# A nanobody against a 2'-5' RNA ligase family protein

The target, a 2'-5' RNA ligase family protein from Pseudonocardiales (possibly a single domain of it): MAEAVDARLASAAAEQVRRLRADLASVGLPVPESEPSVRFALANAIPKAVREQLTEDLRLLVLPEVWLATLGSALTSEPALVLAAVPDAELLAAHNRVHDALAGRVRGAAARHLPGQWVPHCPLSRELTRTQLGRAMSALGVVKPLRAKVTAVGITDTRTGTFTPLRGP

The starting binder, a 118-residue nanobody: QVKLEESGGGLVQAGGSLRLSCAASGSISRILVVGWFRQAPGKEREFVADIEWDGGSTYYADSVKGRFTIYRDNYKNTVYLQMNSLKPEDTAVYYCNAQVRGYGPSYWGQGTQVTVSS

Folding the sequences together gives this model.
């Protein structure tokens, strides 16, 4: 079981993501039930003291916009289909600020979210077979790039789906 | 910078044992945590175990708890992963990782292959 640092997308961008997910669901493909977000970190637990430090660090940070400009998937046998973000300097700086607070203070950190390994993205589907991935690409057609503001950054309990904002509305 | 050098991988029958080594060099005073991760074909790299560089506190993934032991030699800059009661599902490339103090990436070794045959 794990806890994540997630950046929630503004309502306009979140709605566009939900429309893409609905298109996939309409052809029987598995889609996430979670709110559209970009995951910055995933660990076994994020202790209260670490959340407090992260809250303070985030207070001074200018939240980046997320430029969701690429439709993609990981190079695994059953990847999720995602909107990948341009990893510009401000997005990477925000990501590094988050990980400065976490390093050495959390356990079981997921490799794909560590600095140097991170491809920022917003999931459109759950895990797909190769055949399902082909169907997903056909179902979506032409996907417009999406420039998304981040409205909240917080902790998601991945067991329950509960989101606790550290910075947000 | 921190450099990590893994060794000790190989082929072993189910039920067997292997010990992996991760030797750290360079700016080792920056190291906070050393961990082992593994990646099977077609899968994402997953957490196995980690150890705090100072103090030696350990943490294990549920899938390996009770079978694997991570430890550091107090006089060497080397972290070990003792793997006992190996199963075919433990087959993967094993990577060492160092999380460090300060801005910048974490550091990875090049990986060592572990293959467990039935």
């Amino acid at each position: 079981m794990a806890e994540a640092v997630d950046a929630r997308l503004a309502s306009a961008a979140a709605e566009q993501v939900r429309r893409l997910r609905a298109d996939l669901a309409s052809v029987g493909l598995p889609v996430p039930e979670s709110e559209p977000s970009v995951r910055f970190a995933l660990a076994n637990a994020i202790p209260k003291a670490v959340r407090e430090q992260l809250t303070e660090d985030l207070r001074l940070l200018v939240l980046p916009e997320v430029w969701l400009a690429t439709l993609g998937s990981a190079l695994t046998s059953e990847p999720a289909l995602v909107l990948a973000a341009v990893p510009d300097a401000e997005l990477l700086a925000a990501h590094n600020r988050v990980h400065d607070a976490l390093a050495g203070r959390v356990r079981g950190a997921a490799a794909r979210h560590l600095p140097g390994q991170w491809v920022p993205h917003c999931p459109l589907s759950r895990e797909l077979t190769r055949t399902q991935l082909g169907r997903a690409m056909s179902a979506l057609g032409v996907v417009k790039p999406l420039r998304a503001k981040v409205t909240a950054v917080g902790i998601t309990d991945t067991r329950t789906g509960t989101f606790t904002p550290l910075r947000g509305p | 910078q921190v450099k990590l050098e893994e060794s000790g991988g190989g082929l072993v029958q189910a039920g067997g044992s292997l010990r992996l080594s991760c030797a750290a060099s360079g700016s080792i005073s920056r190291i906070l945590v050393v961990g082992w991760f593994r990646q099977a074909p077609g899968k994402e790299r997953e957490f196995v175990a980690d150890i705090e560089w100072d103090g030696g506190s350990t943490y294990y993934a549920d899938s390996v708890k009770g079978r694997f032991t991570i430890y550091r030699d107090n006089y060497k800059n080397t972290v070990y992963l003792q793997m006992n009661s190996l199963k075919p599902e433990d087959t993967a490339v094993y990577y060492c990782n160092a999380q460090v103090r300060g801005y910048g990436p974490s550091y990875w070794g090049q990986g060592t292959q572990v293959t467990v045959s039935s």

The site centers on the target's Asn96 to Gln117, a stretch of helices and loops, with Asn44 and Ser77 alongside. The binder meets it with its three CDR loops and part of its framework. No experimental measurements are used: all structures and binding effects are computational predictions.

Numbering is sequential along each chain, not an antibody scheme. Edits are always to the binder, and each candidate is compared with the working design, the best so far.

## CDR1 and the CDR2 face

The first candidate is Leu32→Met, in CDR1, where leucine rests against target Ala103. The predicted change in binding is a decrease. No reliable pose emerges, but flexible methionine may fill the spot less well than branched leucine.

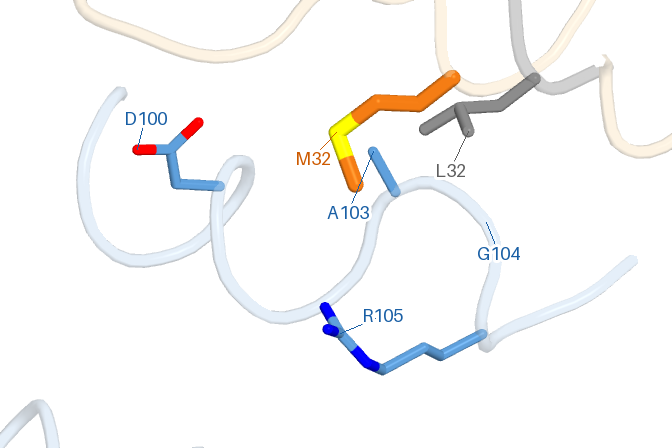
Leu32→Met near target Ala103 and Gly104, with the old side chain gray, the new one orange and target residues blue. Throughout, dashed lines are the polar contacts of just the one model drawn; the text counts only contacts that most of the models share.

The next candidate combines Asp50→Gly and Thr58→Ile in CDR2 with Ser106→Val in CDR3. Asp50 forms a salt bridge with target Arg107, Thr58 grazes that arginine, and Ser106 grazes target Leu114 and Pro115. Following these edits, the complex shows greatly impaired predicted binding. Its pose is uncertain; removing the salt bridge is a plausible cause, though no edit is isolated.

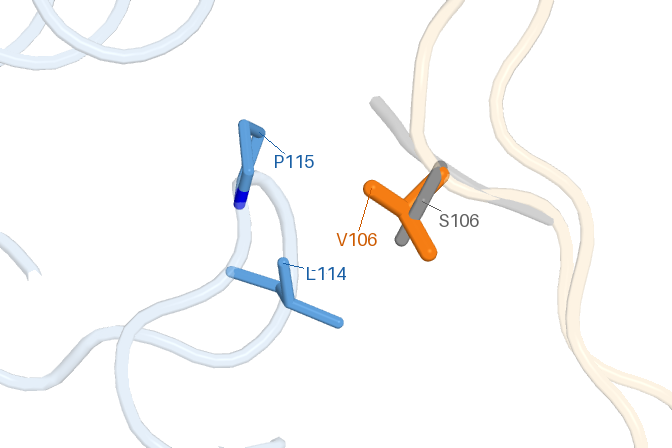
Ser106→Val, laid onto the earlier pose beside target Leu114 and Pro115.

Tyr59→Phe alters a CDR2 ring that lies against target Asn44, Arg107 and Gly108 and hydrogen-bonds to Asn44. With this edit in place, predicted binding rises, and it enters the working design. Phenylalanine keeps the packing without the hydrogen bond. Perhaps that bond does not repay the cost of stripping water from the hydroxyl.

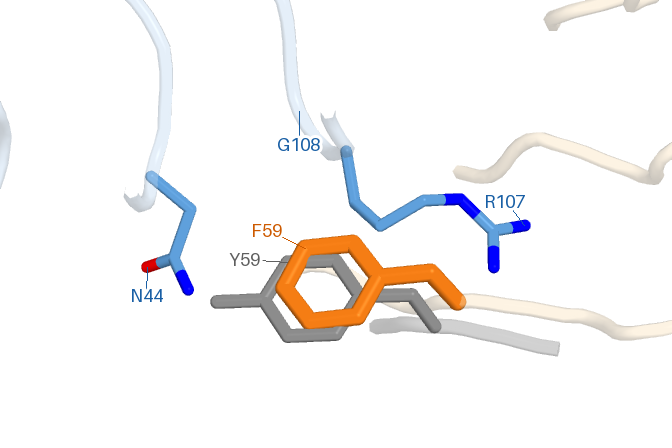
Tyr59→Phe against target Asn44, Arg107 and Gly108.

## CDR3 and target Pro115

Ser106→Met replaces a serine that now hydrogen-bonds to the backbone of target Pro115. The predicted effect is a large decrease in binding. Methionine trades those bonds for packing on target Leu114 and Pro115, and binder Trp108 loses target Ala111. Although contacts appear elsewhere, the larger side chain may shift this version of the loop unfavorably.

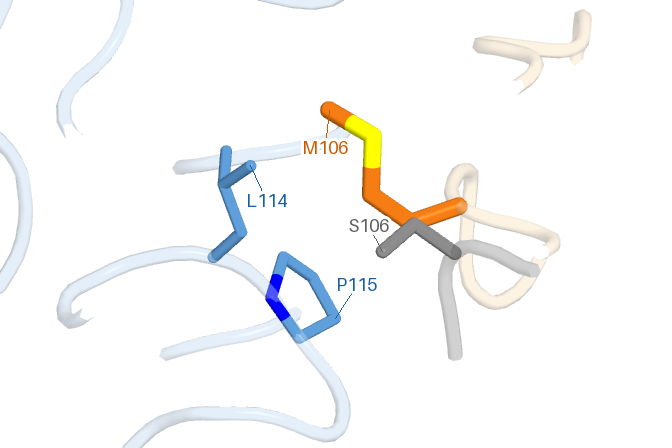
Ser106→Met beside target Leu114 and Pro115.

Val33→Ile, Gly104→Ser and Ser106→Gly come together. Val33, in CDR1, touches target Gly104; the binder's own Gly104 only brushes target Asn96 and Pro115; Ser106 bonds to that proline. After these edits, the complex shows improved predicted binding, and all three are kept.

Ile33 retains its contact and Gly106 has no lasting one, while Ser104 sits against target His99 and Asp100 and hydrogen-bonds to the aspartate. Binder Asp50 and Gln99 also gain bonds to the target backbone. A small hydrogen-bond donor suits this polar helix face, but the credit cannot be divided.

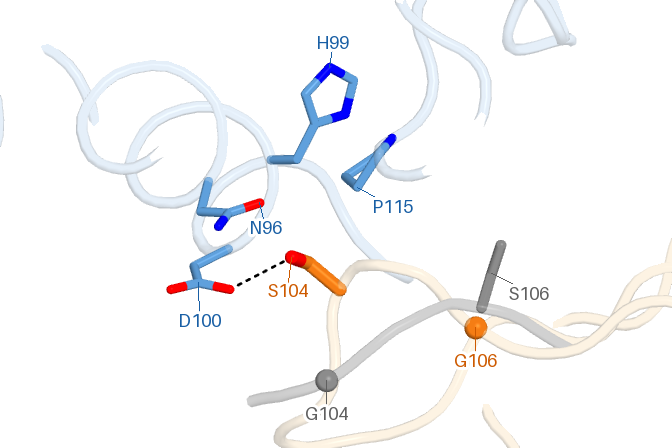
Gly104→Ser and Ser106→Gly near target Asn96, His99, Asp100 and Pro115, with the old binder laid onto the new pose.

Pro105→Arg changes a CDR3 proline that leans on target Pro115. With arginine in place, predicted binding falls sharply. There is no dependable pose, though this version of the loop may need proline's stiffness.

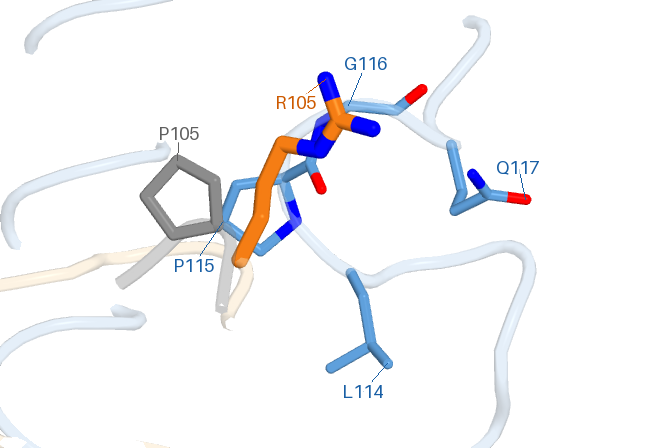
Pro105→Arg, laid onto the earlier pose near target Leu114, Pro115 and Gln117.

Gly106→Arg adds a long, charged side chain where there is no lasting contact. The computed change in binding is a decrease. Arginine only skims target Pro115, while binder Ser104 loses its hold on target Asp100. In this setting, the edit seems to disturb more than it adds.

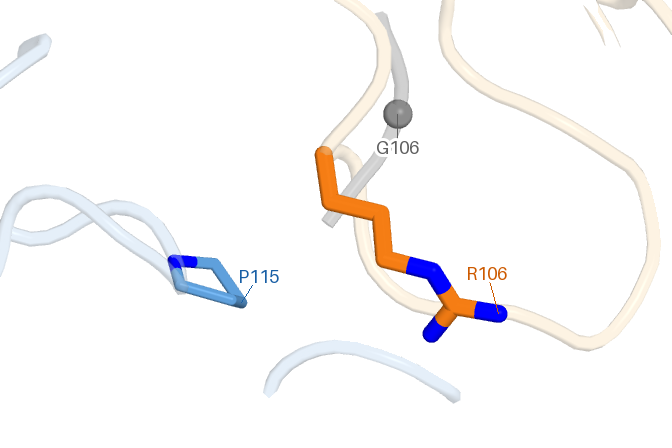
Gly106→Arg beside target Pro115.

## Around target Arg107 and Gly104

Ile51→Met alters a CDR2 residue in marginal contact with target Arg107. Following this edit, the complex shows weaker predicted binding. Methionine is just as marginal, but binder Glu52 loses its packing and salt bridge with Arg107, and binder Asp50 its bond to target Gly108. Isoleucine may help position its acidic neighbors.

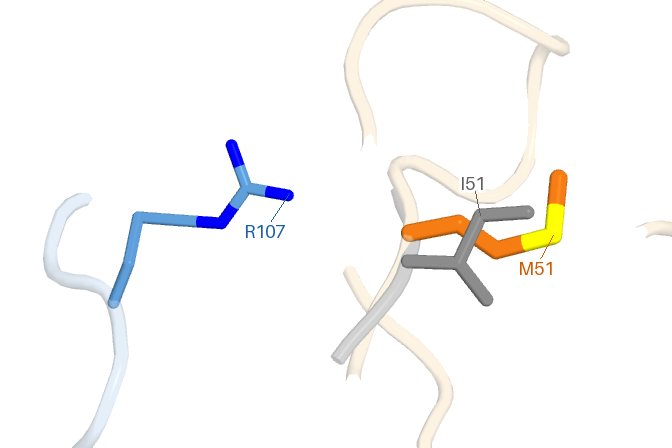
Ile51→Met near target Arg107.

Asp50→Gln, Thr58→Tyr and Phe59→Glu all lie in CDR2. Asp50 pairs with target Arg107 and bonds to the backbone of target Gly108, Thr58 grazes the arginine, and Phe59 covers both residues and target Asn44. With these edits in place, predicted binding drops steeply. The pose is unresolved, and losing either the charge at 50 or the ring at 59 could be responsible.

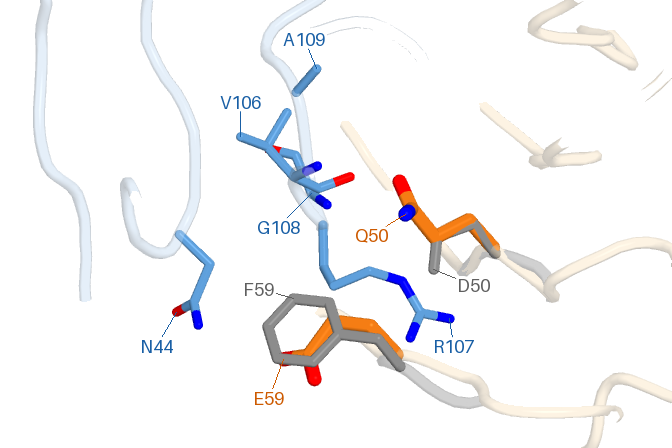
Phe59→Glu and Asp50→Gln, laid onto the earlier pose near target Asn44, Arg107 and Gly108.

Another candidate joins Leu32→Phe, Phe59→Ile and Ser104→Gly. Leu32 now touches target Gly104, Phe59 covers its usual patch, and Ser104 engages target His99 and Asp100. The predicted result is a large decrease in binding. No trustworthy pose is found, and with three contact residues changed, the cause stays open.

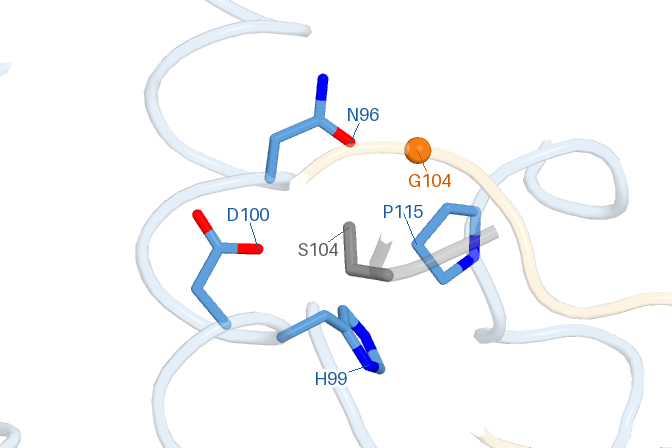
Ser104→Gly, laid onto the earlier pose near target Asn96, His99 and Asp100.

Val34→Ile enlarges a CDR1 residue with no persistent target contact. After this edit, the complex shows essentially unchanged predicted binding, and valine stays. Isoleucine makes no lasting contact either. Binder Asp50's bond to target Gly108 and binder Glu52's packing on target Arg107 both lapse, suggesting that neither is crucial.

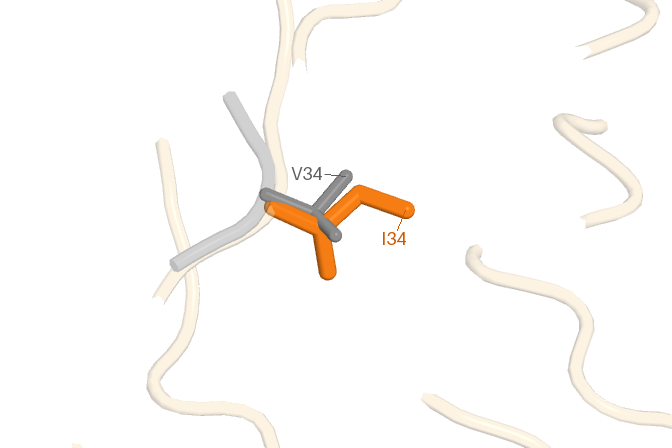
Val34→Ile, with no target residue close enough to be drawn.

Leu32→Ile, Ser57→Gly and Pro105→Leu span all three CDRs. Leu32 meets target Gly104, Ser57 hydrogen-bonds to target Arg107 through both backbone and side chain, and Pro105 meets target Pro115. With these edits in place, predicted binding falls a long way. Both packing contacts survive, but Gly57 keeps only the backbone bond. The missing hydroxyl may matter, as may altered loop shapes.

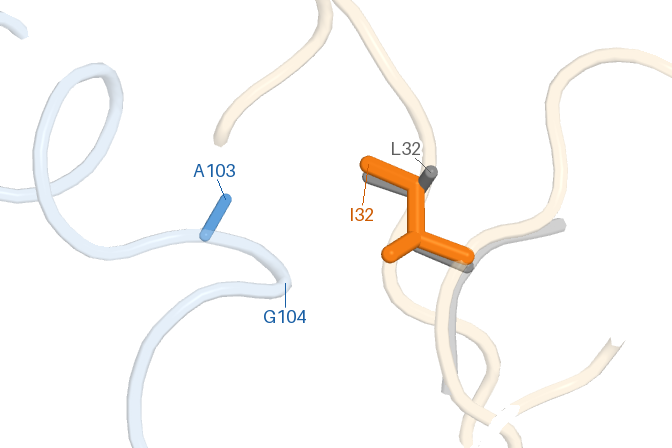
Leu32→Ile beside target Ala103 and Gly104.

## CDR3 and the ring position in CDR2

Asp54→Ser, in CDR2, arrives with Gln99→Glu and Pro105→Arg in CDR3. Asp54 has no regular partner, Gln99 bonds to the backbone of target Gly104, and Pro105 rests on target Pro115. The predicted change in binding is an increase, so all three join the working design.

The new residues keep the same contacts, and binder Leu32 touches target Ala103 again, which hardly explains the gain. Arg105 alone was predicted to be very harmful, so its effect appears to depend on the accompanying edits.

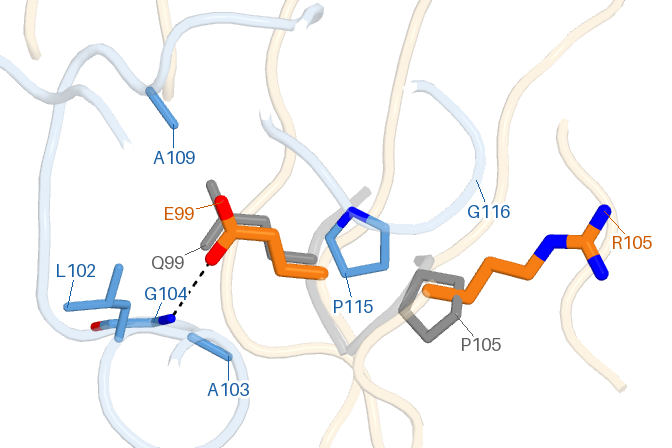
Gln99→Glu and Pro105→Arg near target Ala103, Gly104 and Pro115.

Phe59→Ile, now alone, replaces the ring lying across target Asn44, Arg107 and Gly108. Following this edit, the complex shows much weaker predicted binding. Isoleucine reaches only Arg107, and binder Gly42 loses its backbone pairing with target Ser77. A short, branched side chain probably cannot span the patch.

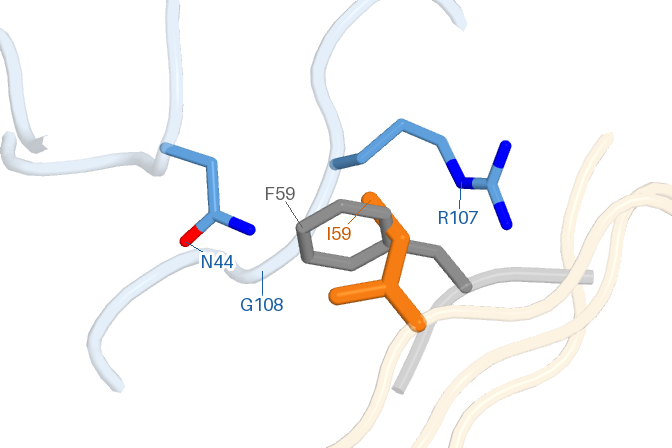
Phe59→Ile near target Asn44, Arg107 and Gly108.

The next candidate carries Phe59→Tyr, Glu99→Leu and Arg105→Lys. Phe59 covers the same patch, Glu99 bonds to target Gly104, and Arg105 contacts target Pro115. With these edits in place, predicted binding falls markedly. Tyr59 and Lys105 preserve the packing, but Leu99 cannot offer a side-chain hydrogen bond and scarcely reaches the glycine. That loss may add to the cost of tyrosine, already less favored than phenylalanine.

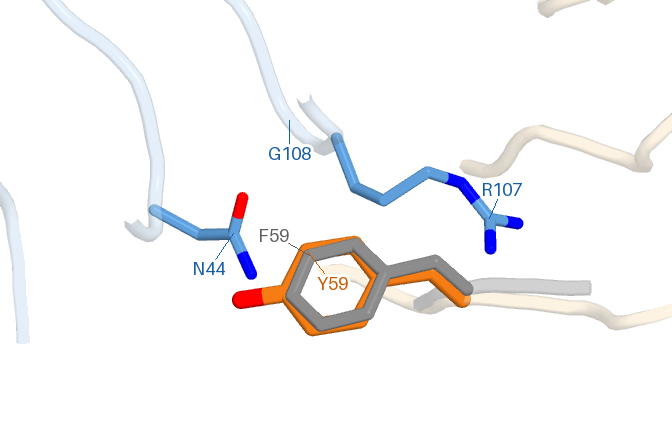
Phe59→Tyr against target Asn44, Arg107 and Gly108.

Phe59→Leu puts a different aliphatic side chain in place of the ring over target Asn44, Arg107 and Gly108. The computed effect on binding is a large decrease. Like isoleucine, leucine holds only Arg107. Hydrophobicity alone seems insufficient: a flat ring can lie along an arginine and cover the adjacent glycine too.

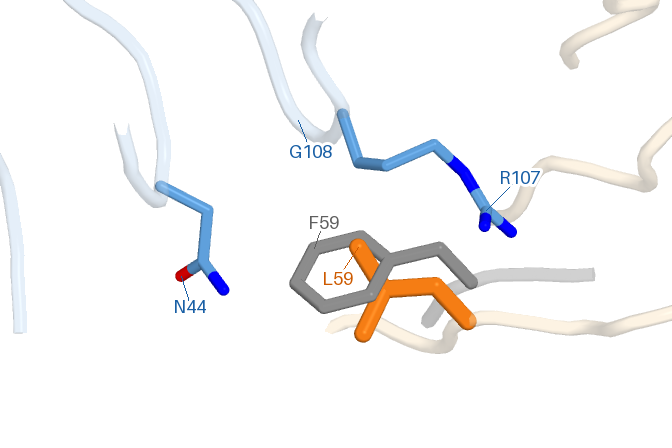
Phe59→Leu near target Asn44, Arg107 and Gly108.

Val34→Ile, Tyr103→Glu and Gly106→Arg change one CDR1 and two CDR3 residues, none currently in lasting contact with the target. After these edits, the complex shows improved predicted binding, and all three are retained.

Ile34 stays clear of the target, Glu103 brushes target Asp100 and Ala103, and Arg106 lies against target Leu114. Earlier, Ile34 alone was about neutral and Arg106 alone unfavorable. The newly acidic positions 99 and 103 may balance the loop's arginines, but no variant isolates this.

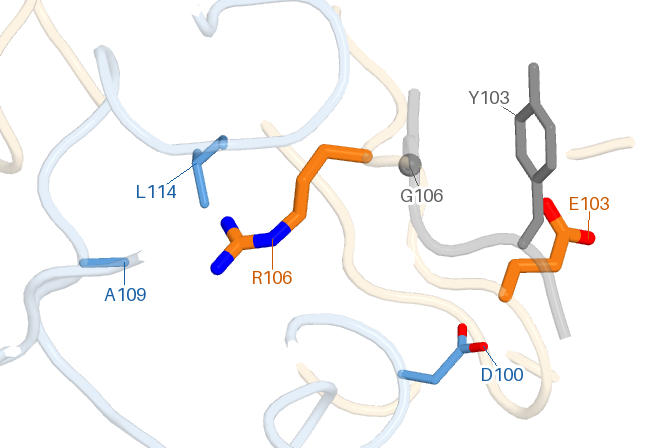
Gly106→Arg and Tyr103→Glu near target Asp100, Ala109 and Leu114.

## The whole interface

This last candidate is the best overall, with a confidently modelled interface and far better predicted binding than the start. It carries Val33→Ile, Val34→Ile, Asp54→Ser, Tyr59→Phe, Gln99→Glu, Tyr103→Glu, Gly104→Ser, Pro105→Arg and Ser106→Arg.

Its sequence: QVKLEESGGGLVQAGGSLRLSCAASGSISRILIIGWFRQAPGKEREFVADIEWSGGSTFYADSVKGRFTIYRDNYKNTVYLQMNSLKPEDTAVYYCNAEVRGESRRYWGQGTQVTVSS

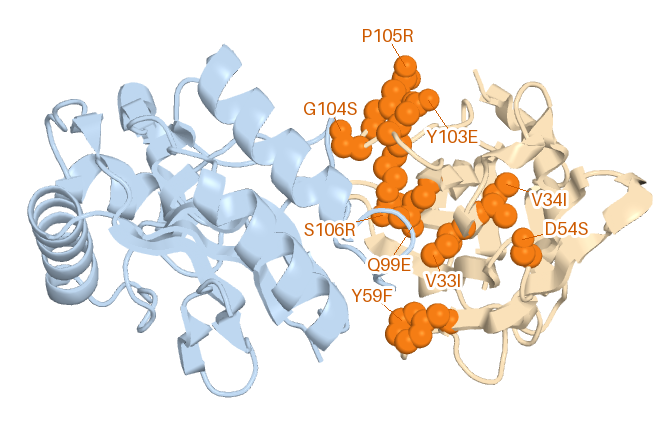
The final complex, with the target pale blue, the binder pale orange and side chains that differ from the start as orange spheres.

The predictions favor a binder that surrounds target Arg107, with acids at 50 and 52, serine at 57 and, most clearly, phenylalanine at 59 to cover target Asn44 and Gly108 as well. The favored designs place Leu32, Ile33 and a polar residue at 99 against target Gly104, and a small donor, Ser104, against target Asn96, His99 and Asp100.

The framework contributes too, though it is never edited. Binder Phe37 and Arg45 meet target Ala111, Phe47 meets target Gly108, Trp108 meets target Leu114, Glu44 pairs with target Arg112, and Gly42 bonds to target Ser77.

The predictions argue against aliphatic side chains at 59, against methionine at 32, 51 or 106 and, less directly, against removing the charge at 50. They favor arginine at 105 and 106 only in combinations that also bring acidic residues into CDR3, so that loop is best judged as a whole.